The target was a DUF3892 domain-containing protein from Chloroflexota.

Target sequence: MLKPIFSRPKYDGVVEAVHYEDDGQVAWVRAYERRGPTWSDHVLLDRQTLINRLKKGRRFYAGDRNEFQASEFEVSSRIKLVKTKNGEAIVLGKDKAEKDDLGSLPVI

Starting nanobody, numbered sequentially like the target: QVQLQESGGGLVQAGGSLRLSCVASGRSIADDEMVWFRQAPGKERKFVAAIVDSSTVYAESVKGRFTISRDNAKNTVHLQMNSLKPEDTAVYYCHSRPVPGPGDYWGKGTQVTVSS

Structure prediction before any mutation:
Amino acid sequence: MLKPIFSRPKYDGVVEAVHYEDDGQVAWVRAYERRGPTWSDHVLLDRQTLINRLKKGRRFYAGDRNEFQASEFEVSSRIKLVKTKNGEAIVLGKDKAEKDDLGSLPVI
Amino acid sequence: QVQLQESGGGLVQAGGSLRLSCVASGRSIADDEMVWFRQAPGKERKFVAAIVDSSTVYAESVKGRFTISRDNAKNTVHLQMNSLKPEDTAVYYCHSRPVPGPGDYWGKGTQVTVSS
Repeated sequence: MLKPIFSRPKYDGVVEAVHYEDDGQVAWVRAYERRGPTWSDHVLLDRQTLINRLKKGRRFYAGDRNEFQASEFEVSSRIKLVKTKNGEAIVLGKDKAEKDDLGSLPVI
Repeated sequence: QVQLQESGGGLVQAGGSLRLSCVASGRSIADDEMVWFRQAPGKERKFVAAIVDSSTVYAESVKGRFTISRDNAKNTVHLQMNSLKPEDTAVYYCHSRPVPGPGDYWGKGTQVTVSS
């Protein structure tokens, strides 16, 4: 079995901060994205781009890059997309919500 | 500590263009997350565009018309505003946030007025 060589990564993106619109929707996030065996520098993803990533099965977690452990992250809960009456909400660790809520992520 | 000074605002007719500049002093902003906000009369301050490293994001209302850019040699961030509309009328503020690090710095703003 070649698990170590062919194992899928544990996650595909890490969101470290969020900016909300006045109505409480995510306007954009500051994140890192996996680029094959490496990770990107900071990327800014607007709401629709983040939604598209999640719909394609990309796994995003709240967290921070560990500056002392080269290319490692300390991650917490999974960022999920849930259905609402009026569309979709981006949430942290929840299975139900009526509006975007990335919890305790730093607001920028 | 950083001090930010916006310039390039003014009165322009609809369809016109303006280029805003935000010059930083006191330290380098090359590694900062730089953001343009705007505030229309009687309204709350709203996000316009942001840049960190080479990554950019725009408010939907300005996508395709506005471009944020950075000139690290001049310690400056720009906002190129094309196809201006009366609803773009606002005071435009430059905002700097070190990454990583504490700090949250604002310029004093520059007025943009778009006449119809």

All structures and binding effects here were computed, not measured, and may be mistaken.

Introduced into the starting nanobody, D31E in CDR1 with P102S and G103L in CDR3 produced a predicted gain in binding. None of these positions touched the target steadily before or after, so the contacts did not explain the gain. This mutant became the template, the best design so far and the basis for further mutations.

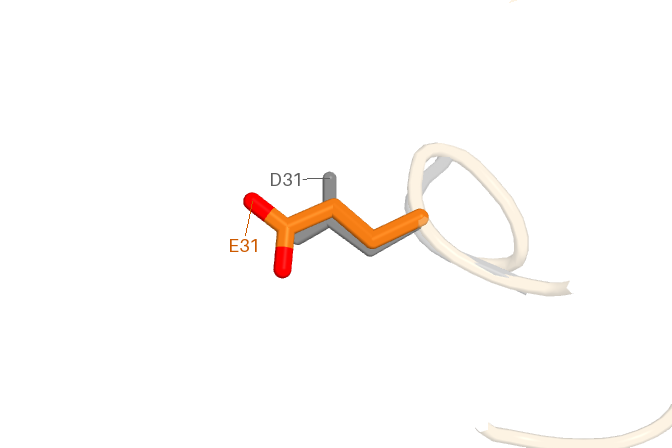
D31E, with no target residue near enough to draw; close-ups show the old side chain in gray, the new in orange and target residues in blue. In every panel, a dashed line is a polar contact in that particular model; the description keeps to bonds found in a majority of the models.

The mutant carrying E33L in CDR1 and D53Y in CDR2 had higher predicted affinity than the template. E33 had formed a salt bridge with the target's R30, whereas L33 packed against the target's W28, R30 and L44. D53 had hydrogen-bonded to the target's H42 but sat beside the like charge of its D41; Y53 gave up those bonds and lay against both residues. Better nonpolar packing and relief of repulsion may have outweighed the lost polar bonds, though neither mutation could be credited alone. Both were carried forward.

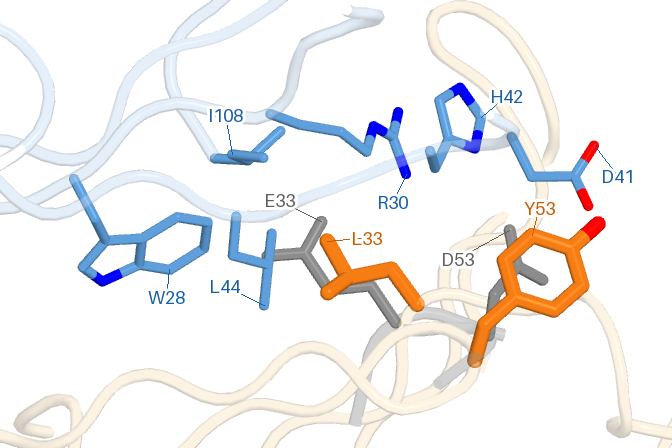
E33L and D53Y with target residues W28, R30, D41, H42, L44 and I108.

Swapped into the template, D104S did not appreciably alter predicted binding. Neither side chain at this CDR3 position made lasting contact with the target, so the charge there seemed to matter little. The template kept D104.

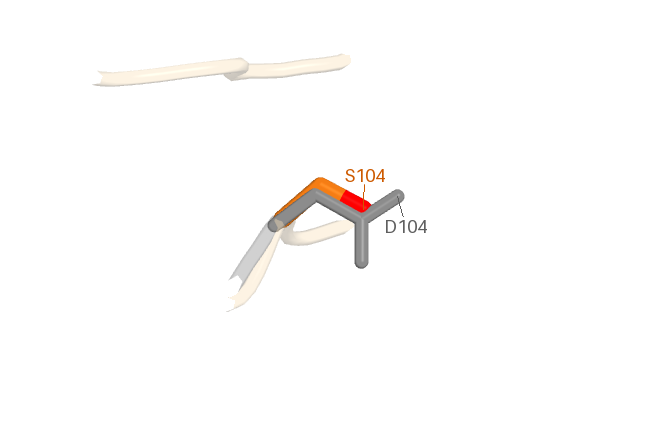
D104S, with no target residue near enough to draw.

The modelled interface after A50G in CDR2 was plausibly as stable as before. The methyl group of A50 had rested on the target's W28, while glycine only grazed the target's L44. That small contact was apparently dispensable, but removing it brought no advantage, and A50 stayed.

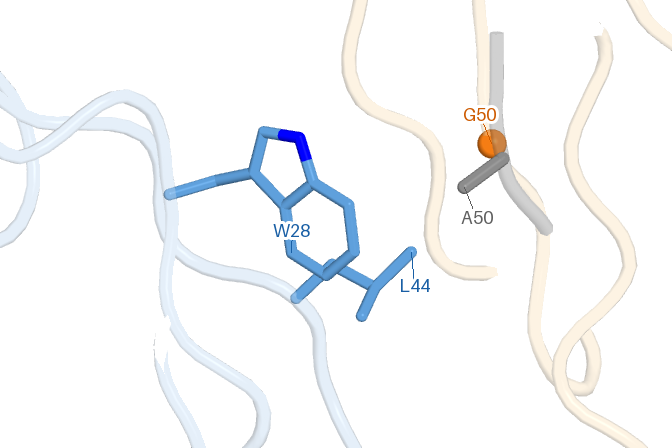
A50G with target residues W28 and L44.

Placed in the template, L33W produced a large loss in predicted binding. Leucine had fitted against the target's W28, R30 and L44, but the tryptophan mutant could not be placed reliably on the target. With no new contacts to inspect, one could only infer that the rigid double ring was too bulky for this site. L33 was retained.

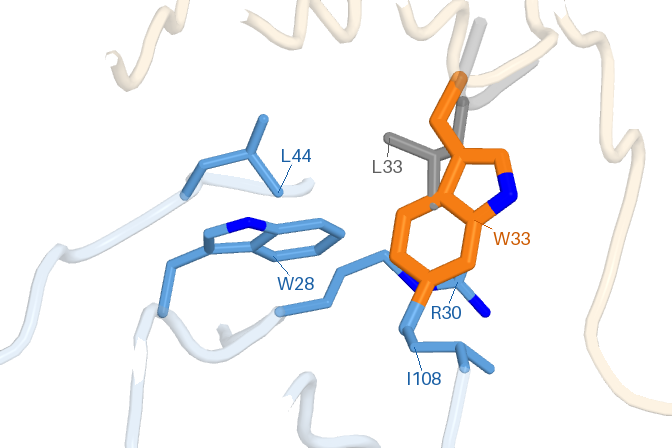
L33W with target residues W28, R30, L44 and I108.

Predicted affinity was far lower for the mutant combining L33R with the CDR2 mutations S55N and V57P. In the template, S55 lay against the target's V43 and hydrogen-bonded to the backbone of its L44, while V57 covered the target's W28, L44 and D46. The mutant had no dependable binding geometry and was dropped. Arginine could have been repelled by the target's R30, asparagine could have misplaced the hydrogen bond, or proline could have distorted the backbone.

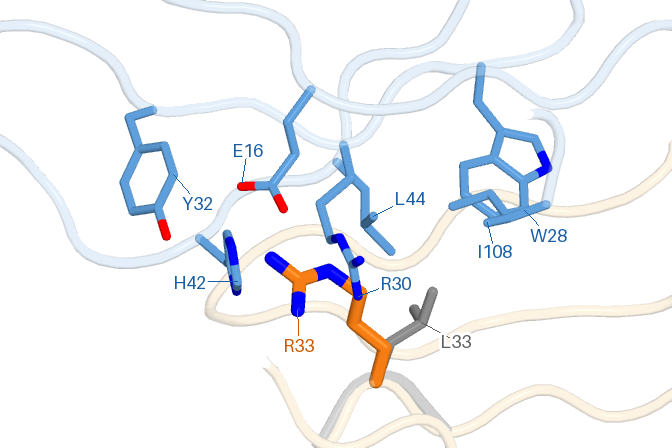
L33R, laid onto the template's pose, with nearby target residues including W28, R30 and L44.

Swapping in L33E, A50Y and Y53L severely impaired predicted binding. The template's contacts from these positions, spanning the target's W28, R30, L44, D41 and H42, gave way to an uncertain pose. Glutamate at 33 had been compatible with a modelled complex in the starting design, so suspicion also fell on the other mutations, particularly a tyrosine crowded into alanine's space beside the target's W28. None was kept.

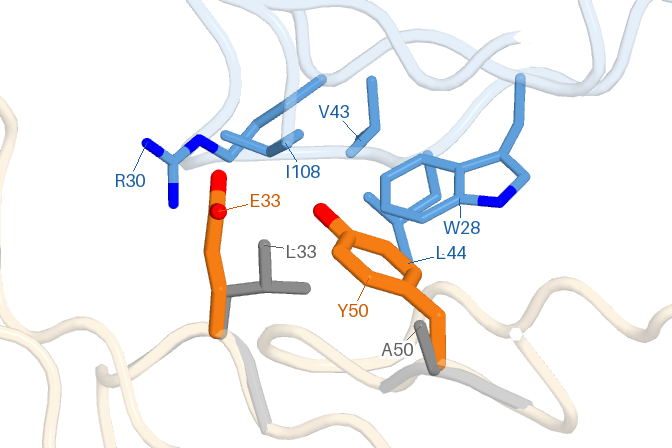
L33E and A50Y, laid onto the template's pose, with target residues including W28, R30 and L44.

After A50T and Y53H, the modelled interface was plausibly less stable. T50 reached the target's L44 as well as its W28, and H53 kept tyrosine's partners while adding a hydrogen bond to the target's D41. However, the binder's L33 lost contact with L44, and its E31 came near the negative charge of D41. These shifts may have cancelled the value of the added contacts, and the template stood.

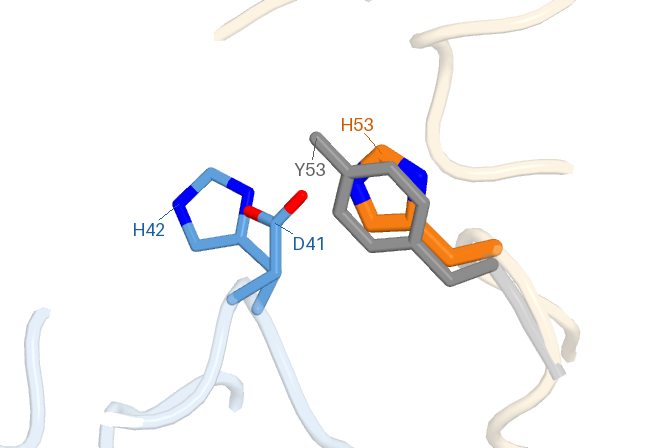
Y53H with target residues D41 and H42.

Introduced together in CDR2, I51S and S55H produced a large predicted loss in binding. Position 51 only brushed the target's L44 either way. H55 lay against the target's V43 and L44 but lacked serine's hydrogen bond, and the binder's V57 and K63 lost their packing and salt bridge, respectively, with the target's D46. Histidine may have pushed this edge of the interface apart, although losing isoleucine could also have loosened the nanobody's core. Both mutations were discarded.

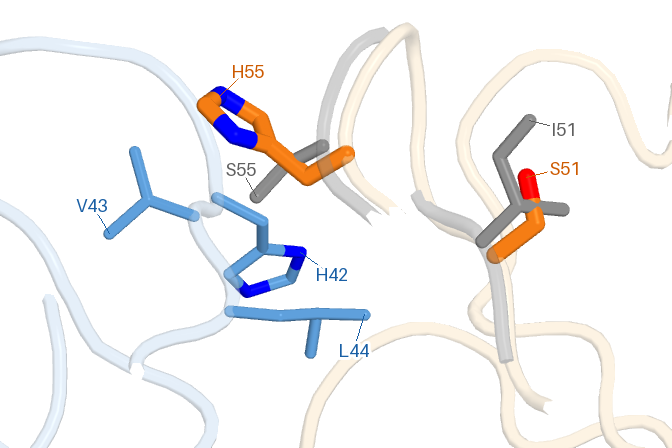
S55H and I51S with target residues H42, V43 and L44.

The mutant with S55F and, in CDR3, P100T had far lower predicted affinity. P100 had rested against the target's E16 and R30, and S55 had bonded to the target's backbone, but no trustworthy pose emerged for the mutant. Phenylalanine is large and cannot make that bond, which offered a likely explanation without excluding a role for T100. The template was unchanged.

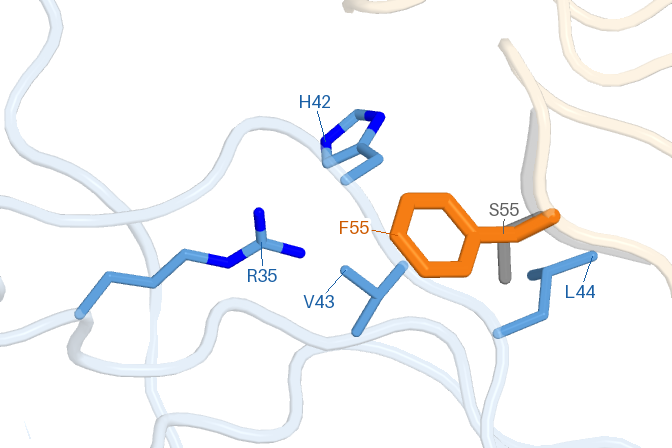
S55F with target residues R35, H42, V43 and L44.

Swapped into the template, Y53S and S55T impaired predicted binding. T55, which also carries a hydroxyl, preserved the contact with the target's V43 and the hydrogen bond to its L44. S53, however, scarcely reached the target's D41 and H42, making the missing ring the likelier cause. New contacts from the binder's P98 and P100 to the target's R30 and A17, respectively, evidently did not compensate, and the mutant was set aside.

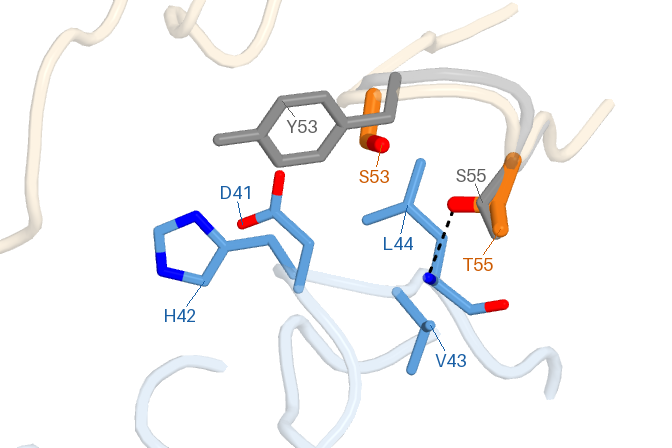
S55T and Y53S with target residues D41, H42, V43 and L44.

The modelled interface after V57F and P100E was plausibly much less stable. The mutant could not be positioned with confidence, leaving its contacts unknown. Phenylalanine may have overfilled valine's place against the target's W28, L44 and D46, or glutamate may have been repelled by the target's E16, which proline had touched. Neither mutation was adopted.

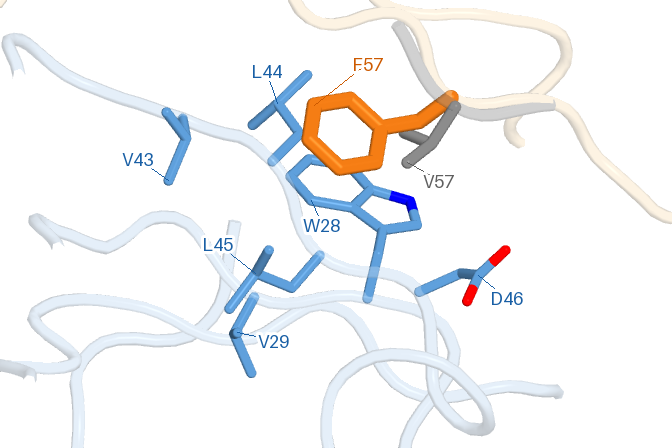
V57F, laid onto the template's pose, with target residues including W28, L44 and D46.

Introduced alone, Y53W produced no net change in predicted binding. Tryptophan lay against the target's D41 and H42 just as tyrosine had. This suggested that a broad aromatic face mattered more here than tyrosine's hydroxyl, and that extra bulk was tolerated. Y53 remained.

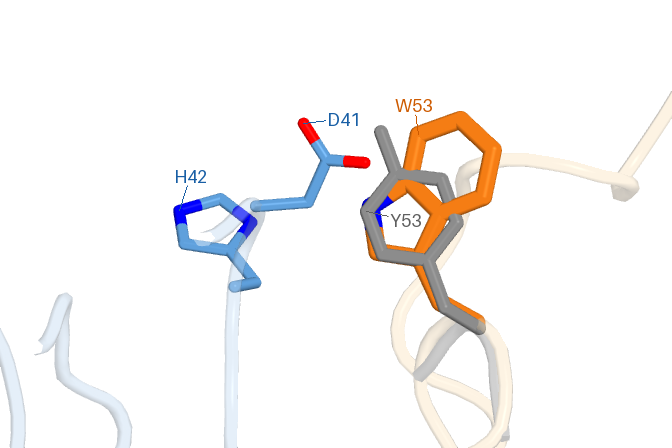
Y53W with target residues D41 and H42.

The S55A mutant had far lower predicted affinity than the template. Alanine lost both the packing on the target's V43 and the hydrogen bond to the backbone of its L44, and the binder's P100 also slipped off the target's R30. Because the mutation removed only a hydroxyl, it was the clearest evidence that this group helped anchor CDR2. Bulk alone could therefore not account for the behavior of position 55, and S55 was kept.

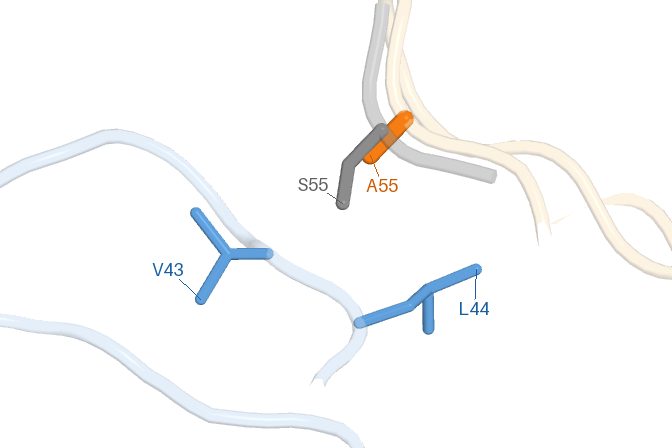
S55A with target residues V43 and L44.

Swapping in L33Y, A50G and the CDR3 mutation R97S greatly impaired predicted binding. Y33 still met the target's R30 and L44, but neither it nor G50 packed on the target's W28. R97 had touched the target's I108 and made a backbone hydrogen bond to its R30, whereas S97 held no steady contact, and the binder's P100 lost R30 too. Since A50G alone had been neutral, the loss probably came from the other mutations or from the combination. The template stood.

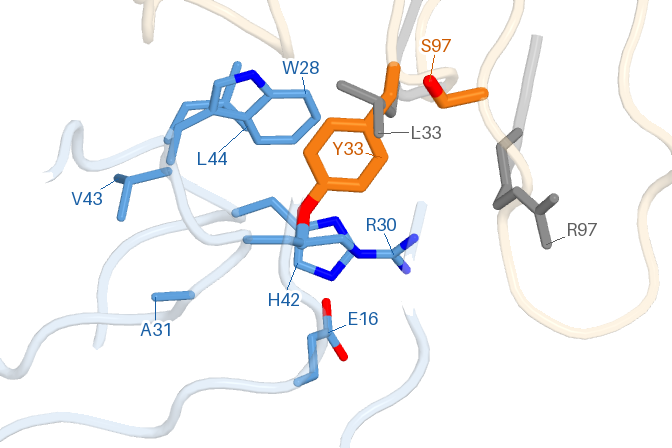
L33Y and R97S with nearby target residues including W28, R30 and L44.

The modelled interface after P100R was plausibly more stable. Proline had packed on the target's E16 and R30; arginine instead reached the target's E67, lying against it and forming a salt bridge. The long, positive side chain seemed well suited to this acidic loop residue, and the mutant became the template.

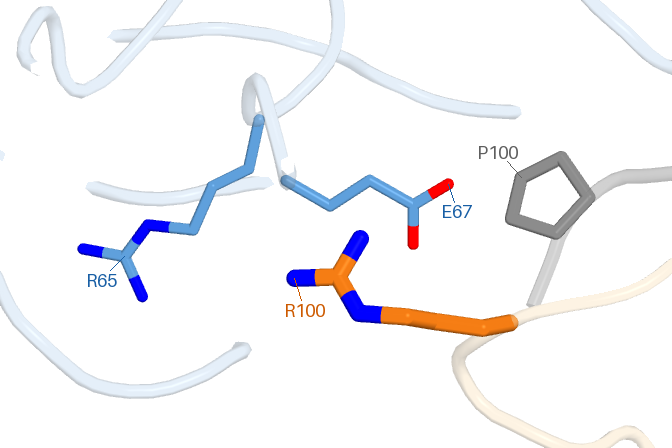
P100R, with the old binder laid onto the new pose, beside target residues R65 and E67.

The best design overall carried D31E, E33L, D53Y, P100R, P102S and G103L, and was predicted to bind far better than the starting nanobody.

Its sequence: QVQLQESGGGLVQAGGSLRLSCVASGRSIAEDLMVWFRQAPGKERKFVAAIVYSSTVYAESVKGRFTISRDNAKNTVHLQMNSLKPEDTAVYYCHSRPVRGSLDYWGKGTQVTVSS

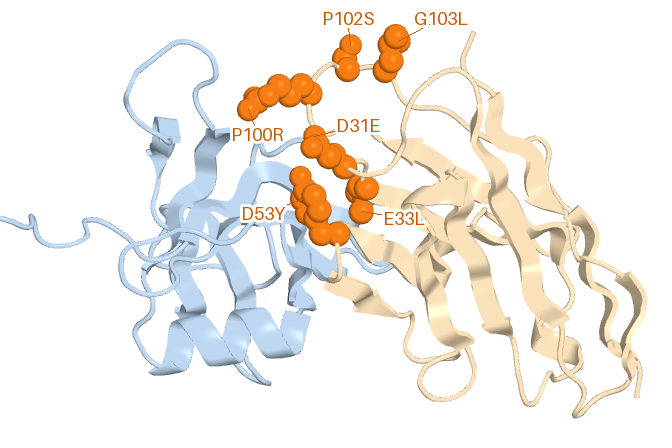
The final complex, with the target in pale blue, the binder in pale orange and side chains that differ from the start as orange spheres.

On this target, the predictions favored compact nonpolar side chains over the strand residues W28 and L44: leucine at binder position 33, valine at 57, and alanine or glycine at 50. They favored serine at 55, bonding to the target's L44 backbone, tyrosine or tryptophan at 53 against its D41 and H42, and arginine at 100 facing its E67. R97 appeared worth keeping beside the target's I108, though it was never mutated alone. The binder's V52, V99, F37 and F47 added packing, and its K46 and K63 formed salt bridges with the target's D22 and D46, but these positions went untested.

The predictions most clearly disfavored tryptophan at 33 and loss of the hydroxyl at 55. On weaker evidence from combined mutations, they also argued against large rings at 50, 55 or 57, smaller side chains at 53, and negative charge near the target's D41.